# Interface mutations in a nanobody modelled against a Sphingobacterium 2'-5' RNA ligase superfamily protein

The surface covered by the binder consists of two helical segments, far apart in sequence, and the loop that follows the second of them. It mixes aliphatic side chains with acidic, basic and neutral polar groups. The target is a 2'-5' RNA ligase superfamily protein from Sphingobacterium, possibly a single domain of it, and the binder is a 115-residue nanobody (VHH).

Target sequence: MKKYSMVIYPYTLVKEIMQIKQELKALVGWYHSVHAEAHFTICEFFADEDDLLQIKEEVTNLITKWRKQIIRFESFDSYEGGAFYLKPDEPSNIYLEELFKSIGYKVKAIIPNAYVCTSPHLSIGRKLDKNKLSIAKKTFTSYASSFLCDGVVLREFNPNKRQYELKECIKF

Starting nanobody: QVQLVESGGGLVQAGGSLRLSCAASGFSFGSKLFAWYRQAPGKEREWVAAITGDGDIIKYADSVKGRFTISRDNAKNTVYLQMNSLKPEDTAVYYCYVRSSRLYWGQGTQVTVSA

Folding the sequences together gives this model.
């Protein structure tokens, strides 16, 4: 049993979003996910090798015909629990919700207790305390950028590094 | 069109001072966070100092605390970096940075500190 995630990487924005993370670090100090590469989480699950191969096949068959689309951001948003993130605009959110739901259905058919994200978002930081979150909300308001969504990435969790590592890219 | 133009770089002896300026145009200056970054040859760009729009949060990298002062003049749309007690290790291209709806960088100004 190993831990996996499927994600979308905004490759053309990765450097820019990592700069936003470093700007926040300059203001508030270290926070969870400061060094994590920017991504959208679609799902997370535990699987053995046989279930993983089946999941990869089902998801590949689903998404190799998926329509590519430009994803646009407008703003940052936050949760009281300390999450600070980028929110896609409404058309982009609708597209991502459909993609996430379709992949999630395939994954849950094999792994019923899989986590599937229902609210697409691109995390900047996690578990920010109230002071750090207040500063983030005050200094980060609008953000107008875009990237092409054209694939998903399967990642495997490395417990020694406490980080996910790239395992496979599946293009649309 | 957003523009950031740095000036005030040059050659200076160790222990000397320089004042960098960053003139900003093409956006509403007064609410924006500005920062200075620097990049020495063969090294990654590193953060130096930041100042928020109303000036209530000012932060410095540990390597420059007590020697450098960031300030802003909202009437002139200008951010400054006063660099005192300069060391050869401060030699770098210095970049002005602003986050507006997007991220913007100046073209940089060279600071060279001779022994």
């Amino acid at each position: 049993m190993k831990k996996y995630s499927m994600v979308i990487y905004p490759y053309t924005l990765v450097k820019e979003i990592m700069q936003i993370k470093q700007e926040l670090k300059a203001l508030v100090g270290w926070y969870h996910s400061v060094h994590a590469e920017a991504h959208f989480t679609i799902c997370e699950f535990f699987a053995d090798e046989d279930d993983l191969l089946q999941i990869k096949e089902e998801v590949t068959n689903l998404i190799t015909k998926w329509r590519k689309q430009i994803i646009r951001f407008e703003s940052f948003d936050s949760y009281e629990g300390g999450a600070f993130y980028l929110k896609p605009d409404e058309p982009s959110n609708i597209y991502l919700e459909e993609l996430f739901k379709s992949i999630g259905y395939k994954v849950k058919a094999i792994i019923p207790n899989a986590y599937v994200c229902t609210s697409p978002h691109l995390s900047i930081g996690r578990k920010l305390d109230k002071n750090k979150l207040s500063i983030a909300k005050k200094t980060f308001t609008s953000y107008a950028s875009s990237f092409l969504c054209d694939g998903v990435v399967l990642r495997e969790f490395n417990p020694n590094k406490r980080q996910y590592e790239l395992k496979e890219c599946i293009k649309f | 069109q957003v523009q950031l133009v740095e000036s005030g770089g040059g050659l200076v002896q160790a222990g000397g001072s320089l004042r960098l300026s960053c003139a900003a145009s093409g956006f509403s200056f007064g609410s924006k966070l500005f920062a200075w970054y620097r990049q020495a040859p063969g090294k990654e760009r590193e953060w130096v100092a930041a100042i928020t729009g109303d000036g209530d949060i000012i932060k410095y990298a540990d390597s420059v605390k007590g020697r450098f002062t960031i300030s802003r003049d909202n009437a002139k749309n200008t951010v400054y970096l006063q660099m005192n007690s300069l060391k050869p290790e401060d030699t770098a291209v210095y970049y002005c940075y602003v986050r507006s709806s997007r991220l913007y960088w100046g073209q940089g100004t060279q600071v060279t500190v001779s022994a």

All structures and changes in binding described here are computational predictions, not experimental observations. Residues are numbered sequentially along each chain, without an antibody numbering scheme. Every mutation is in the nanobody, and each mutant is compared with the parent, the best design up to that point.

## CDR3 and CDR1 along the target loop and helices

S101A, in CDR3, leaves the modelled interaction essentially unchanged. Nanobody Ser101 forms a hydrogen bond with target Ala144 in which both partners use their backbones. Such a bond does not need the serine hydroxyl, and alanine preserves it. The starting design remains the parent.

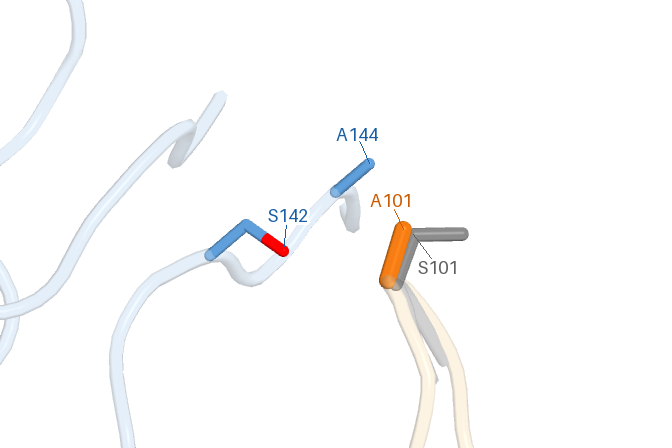
S101A is shown with target Ser142 and Ala144, with the old side chain in gray, the new one in orange and target residues in blue. Only one of the repeated predictions is pictured each time, with dashes for its possible hydrogen bonds; the description keeps to bonds found in a majority of the models.

With L33I, in CDR1, the modelled interaction gets weaker. Leu33 lies against target Glu23 and Leu27 on the first helical segment, whereas isoleucine meets target Thr139 instead. Moving the side-chain branch closer to the backbone keeps the hydrophobic character but changes the shape, and the lost contact with Leu27 may account for the result. Leucine stays.

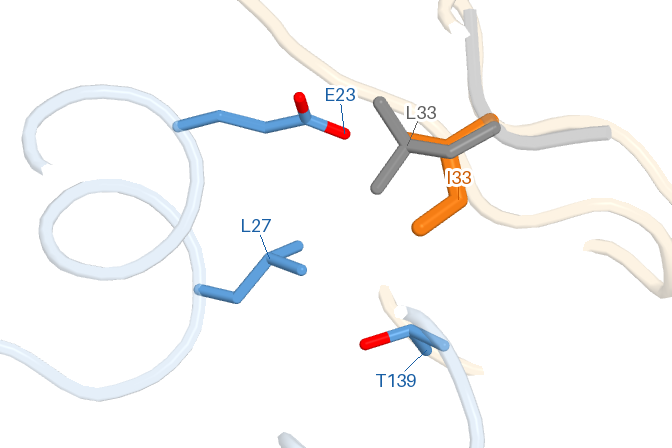
L33I is shown with target Glu23, Leu27 and Thr139.

The CDR3 mutation S100T strengthens the modelled interaction. Serine and threonine alike only graze target Ser142, and the salt bridge from nanobody Asp54 to target Lys138 is lost, so the contacts do not explain the gain. The branched threonine might restrict the conformation of CDR3. This mutant becomes the parent.

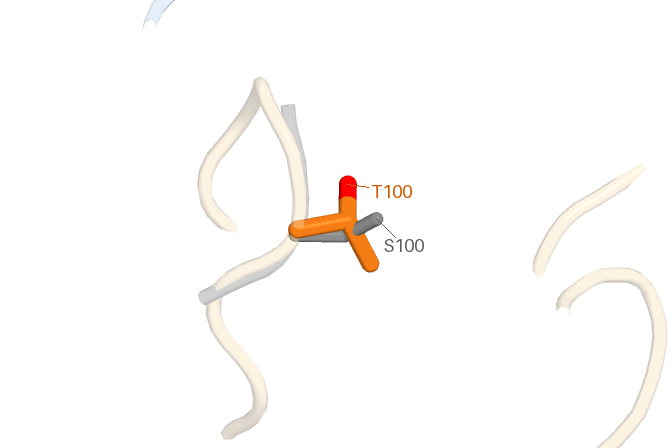
S100T is shown with no target residue near enough to draw.

Made in the Thr100 parent, S101A has no appreciable effect on the modelled interaction. Here Ser101 also rests against target Tyr143, a contact that alanine gives up while keeping the backbone bond to target Ala144. Elsewhere, nanobody Asp54 regains its salt bridge and nanobody Arg102 forms a hydrogen bond to target Ser145, which may offset the loss. The mutation is not kept.

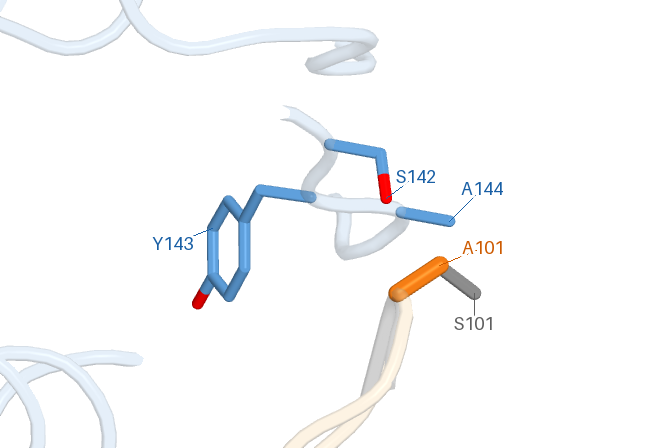
S101A is shown beside target Ser142, Tyr143 and Ala144.

## CDR side chains on and around the helical surface

I57V, in CDR2, weakens the modelled interaction. Ile57 makes a hydrophobic contact with target Ile135 on the second helical segment. Valine, one carbon smaller, loses it in this mutant and only brushes target Leu27. That loss is a plausible cause, and the return of the salt bridge from nanobody Asp54 to target Lys138 does not make up for it. The parent keeps isoleucine.

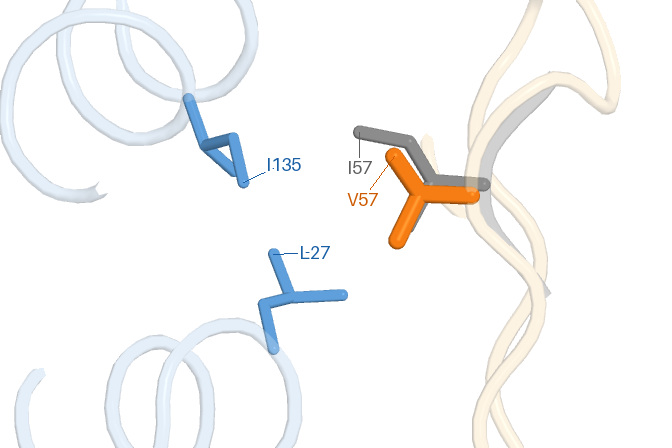
I57V is shown with target Leu27 and Ile135.

The CDR1 mutation F29L gives a weaker modelled interaction. Neither side chain is in sustained contact with the target, so the effect is presumably indirect, perhaps through the shape of CDR1. Nanobody Arg102 loses its salt bridge to target Glu16, while nanobody Asp54 gains one to target Lys138. Phe29 is retained.

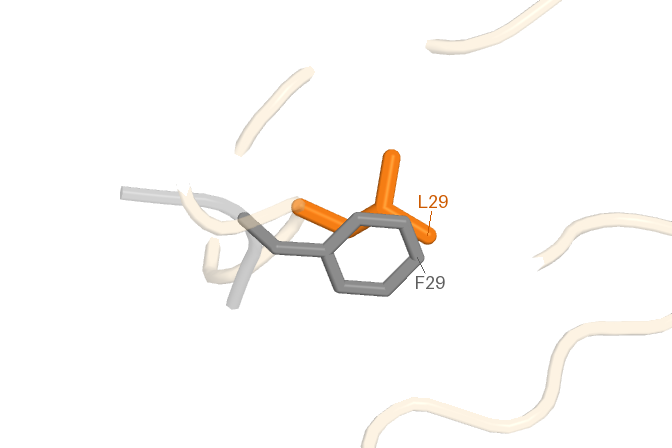
F29L is shown without target residues, none being close enough to draw.

When L103I is introduced into CDR3, the modelled interaction weakens. Leu103 lies across target Glu16, Gln19 and Ile20. Isoleucine still meets Glu16 and Gln19 and adds a backbone hydrogen bond to Glu16, but it no longer reaches Ile20. Nanobody Arg102 also loses its hydrogen bond to the backbone of target Ala144, although nanobody Asp54 regains its salt bridge. A branch next to the backbone may fit this part of CDR3 poorly, and the mutant is set aside.

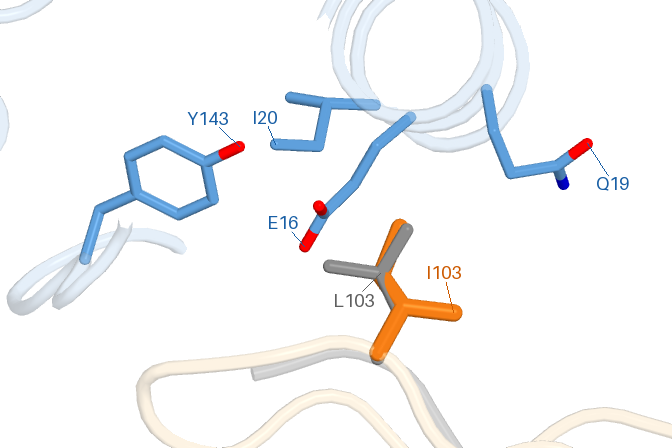
L103I is shown with target Glu16, Gln19, Ile20 and Tyr143.

L103M leaves the modelled interaction about as strong as the parent's. The flexible, unbranched methionine covers target Glu16, Gln19 and Ile20, as leucine does. Nanobody Arg99 loses its hydrogen bond to the backbone of target Thr139, and nanobody Arg102 its salt bridge to Glu16, without an evident net cost. The parent is unchanged.

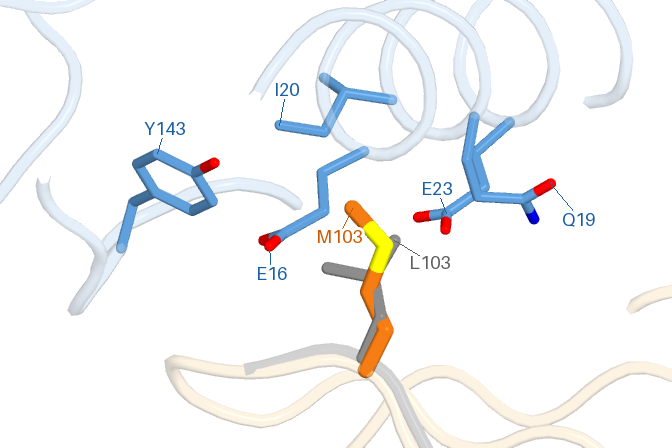
L103M is shown with target Glu16, Gln19, Ile20, Glu23 and Tyr143.

With I57N, the modelled interaction becomes much weaker. The mutant cannot be placed reliably on the target, so its contacts are unknown. Asparagine puts a polar amide where isoleucine meets target Ile135, and a hydrocarbon side chain offers an amide no hydrogen-bonding partner. This suggests that position 57 needs a nonpolar residue, and Ile57 stays.

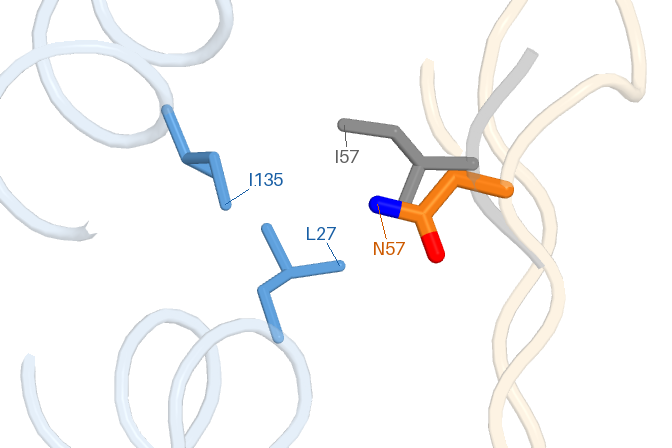
The site of I57N is shown with target Leu27 and Ile135.

L33T makes the modelled interaction much stronger. In this parent, Leu33 touches target Glu23, Leu27 and Thr139, and the smaller threonine keeps only Leu27. Meanwhile, nanobody Arg99 comes to rest against target Ile20, and nanobody Asp54 pairs with target Lys138 again. Threonine may give its neighbours room to settle while holding the Leu27 contact that isoleucine loses. The new parent carries Thr33 and Thr100.

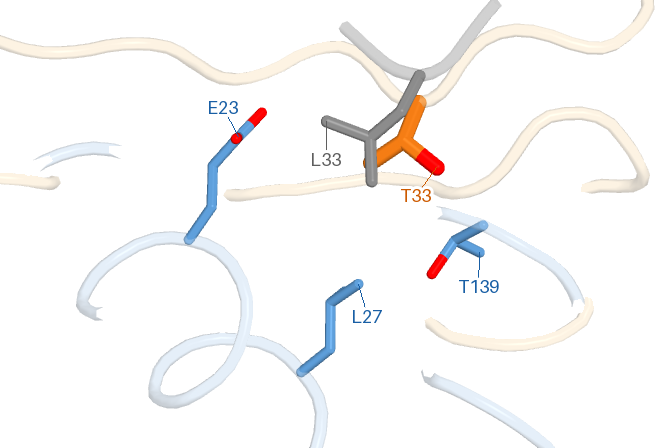
L33T is shown with target Glu23, Leu27 and Thr139.

## The CDR1 periphery and the polar contacts of CDR3

In the Thr33 parent, F29L weakens the modelled interaction. Position 29 still makes no lasting contact with the target, and the salt bridge from nanobody Arg102 to target Glu16 again disappears. The same response in two backgrounds supports a structural role for the phenylalanine, which is kept.

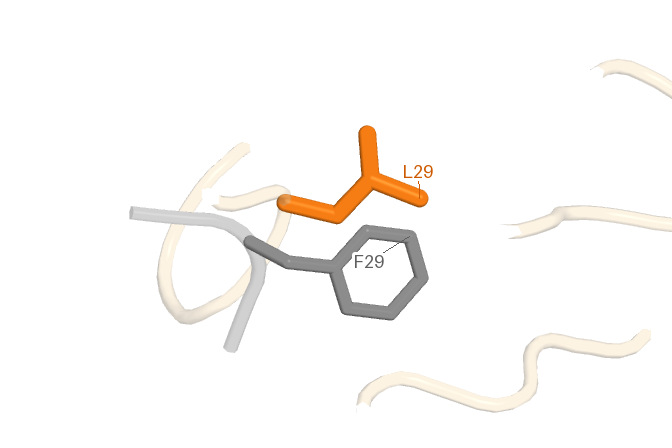
F29L is shown in the Thr33 background, with no target residue close enough to include.

S101A, made in this same parent, yields a weaker modelled interaction. Ser101 now sits against target Ser142 as well as Tyr143, and alanine retains only the backbone bond to target Ala144. The serine appears to matter more once it is more fully engaged with the target loop, so a mutation that is neutral in one background can be costly in another. Ser101 remains.

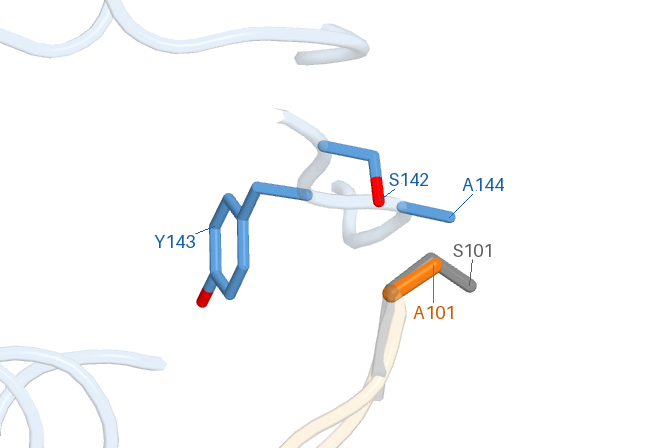
S101A is shown in the Thr33 background with target Ser142, Tyr143 and Ala144.

The modelled interaction gets weaker with K32Y, in CDR1. Neither lysine nor tyrosine engages the target consistently, and the contacts offer no explanation for the cost of exchanging a positive charge for an aromatic ring. The mutation is not carried forward.

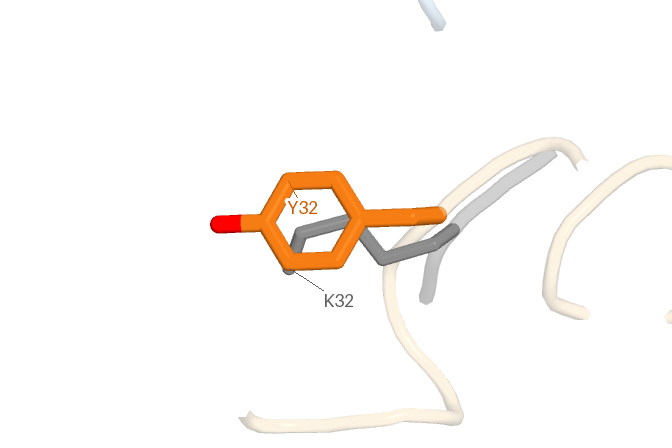
K32Y is shown with no target residue in drawing range.

The combination of Y97D, R99Q and R102L, all in CDR3, greatly weakens the modelled interaction. In the parent, Tyr97 lies against target Gln19 and Glu23 and forms a hydrogen bond with the latter. Nanobody Arg99 makes a salt bridge to Glu23, contacts target Ile20 and Phe140, and bonds to the backbone of target Thr139. Nanobody Arg102 pairs with target Glu16 and bonds to the backbone of target Ala144.

No dependable binding geometry emerges for this mutant. Removing two positive charges and adding a negative one opposite the target's glutamates is probably unfavorable, but the share of each mutation cannot be separated. None is kept.

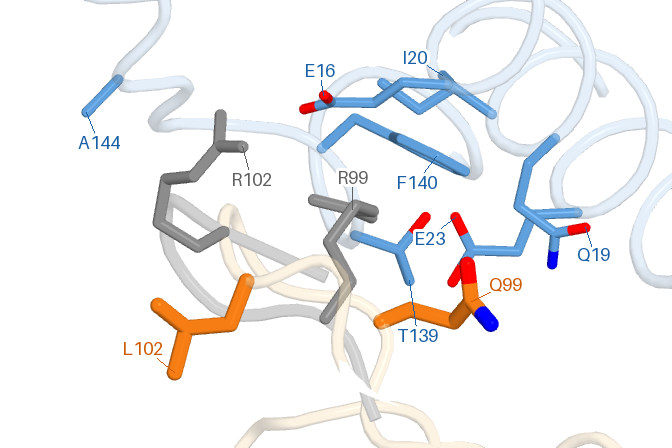
R99Q and R102L are overlaid on the parent's pose, with target Glu16, Gln19, Ile20, Glu23, Thr139, Phe140 and Ala144.

F34N, in CDR1, leaves the modelled interaction far weaker. Neither residue has a persistent target contact. Nanobody Lys59 gains a contact with target Ala26 and nanobody Ser101 loses one with target Tyr143, shifts that seem too small to explain the result. This position usually points into the core of a nanobody, so asparagine may undermine the support for the binding loops. The parent keeps Phe34.

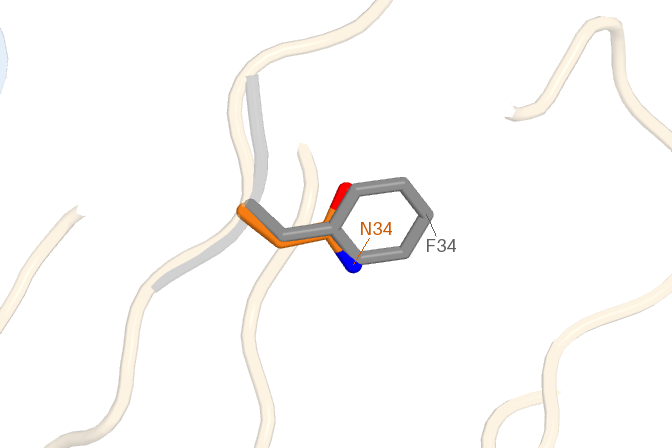
F34N is shown with no target residue near enough to appear.

## The hydrophobic patch and its charged flanks

Together, T33L, I57V and L103G, one in each CDR, strengthen the modelled interaction. The restored Leu33 keeps target Leu27 and adds target Thr139. Val57 holds the contact with target Ile135 that it loses in the earlier single mutant. Gly103 gives up leucine's coverage of target Glu16, Gln19 and Ile20, leaving only a glancing contact with Glu16.

Elsewhere, nanobody Thr52 reaches Leu27 and nanobody Arg102 gains a hydrogen bond to target Ser145. Nanobody Arg99 and Arg102 lose their bonds to the backbones of target Thr139 and Ala144, respectively, and framework Trp105 leaves Gln19. Leu33 and Val57 each fare worse than Thr33 and Ile57 in earlier single comparisons, but L103G is never tested alone, so the gain belongs to the combination. All three mutations pass into the new parent.

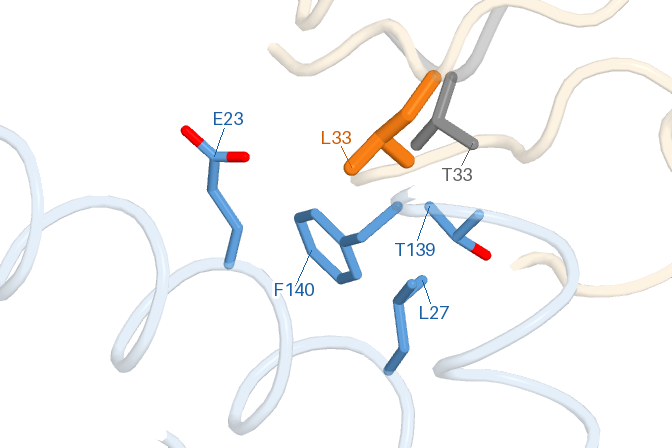
T33L is shown with target Glu23, Leu27, Thr139 and Phe140.

D56N, in CDR2, makes little difference to the modelled interaction. Asp56 forms a salt bridge with target Lys138, whereas the neutral asparagine has no stable contact, and nanobody Asp54 loses its bridge to the same lysine. These charge pairs seem to contribute little overall, perhaps because water competes for them. The parent stays as it is.

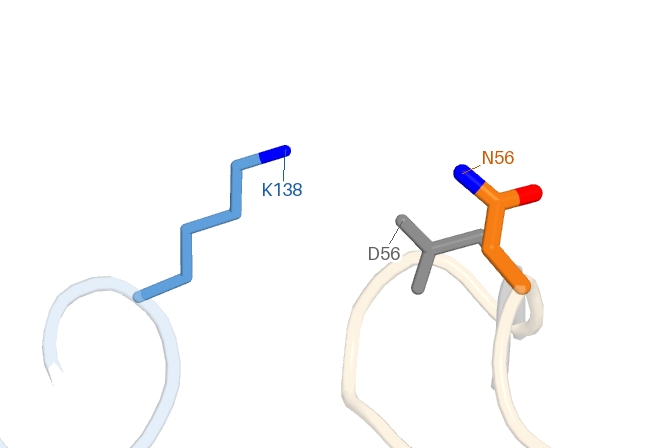
D56N is shown with target Lys138.

With G103H, the modelled interaction gets much weaker. Histidine presses against target Glu16, which glycine hardly reaches. Nanobody Arg102 loses its salt bridge to Glu16 and its hydrogen bond to target Ser145, while recovering the bond to the backbone of target Ala144. The rigid ring may displace the arginine or distort CDR3. The lost salt bridge is unlikely to be the whole cause, since L103M loses it without penalty. Gly103 is retained.

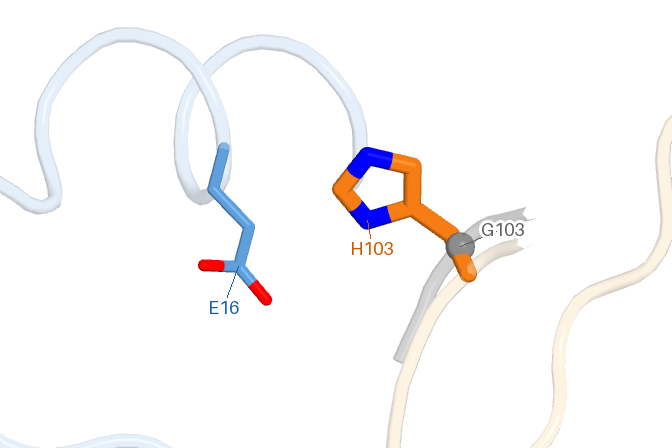
G103H is shown with target Glu16.

## The interface as a whole

The best design overall is the one produced by T33L, I57V and L103G. Because position 33 has returned to leucine, it differs from the starting nanobody by I57V, S100T and L103G. Its modelled interaction is much stronger than that of the starting design, and its interface is predicted with confidence.

Final nanobody: QVQLVESGGGLVQAGGSLRLSCAASGFSFGSKLFAWYRQAPGKEREWVAAITGDGDVIKYADSVKGRFTISRDNAKNTVYLQMNSLKPEDTAVYYCYVRTSRGYWGQGTQVTVSA

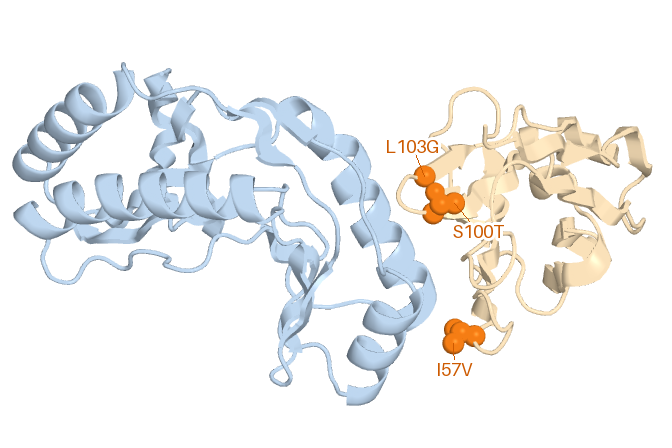
The final complex is shown with the target in pale blue, the nanobody in pale orange and the side chains that differ from the start as orange spheres.

Against the target's first helical segment, the predictions favor a CDR3 that supplies positive charge and hydrogen bonds: Tyr97 and Arg99 at target Glu23, and Arg102 at target Glu16. Arg99 also covers target Ile20 and Phe140, and framework Tyr37 bonds to target Gln19. Along the target loop, they favor Thr100 followed by Ser101, which fits against target Ser142 and Tyr143 and pairs its backbone with that of target Ala144.

The target's hydrophobic patch of Ala26, Leu27 and Ile135 is met by nanobody positions 33, 47, 52, 57 and 59. Here the predictions favor a residue at 33 that keeps contact with Leu27, threonine or leucine depending on the background, and an aliphatic residue at 57 that reaches Ile135. Position 103 accepts leucine or methionine, or glycine alongside Leu33 and Val57. Salt bridges to target Lys138 appear dispensable.

In the nanobody, the predictions argue against asparagine at 57, isoleucine at 33 or 103, histidine at 103, and replacing Tyr97, Arg99 and Arg102 together with acidic and neutral residues. They also favor keeping Phe29, Lys32 and Phe34, even though none of these makes a lasting contact with the target.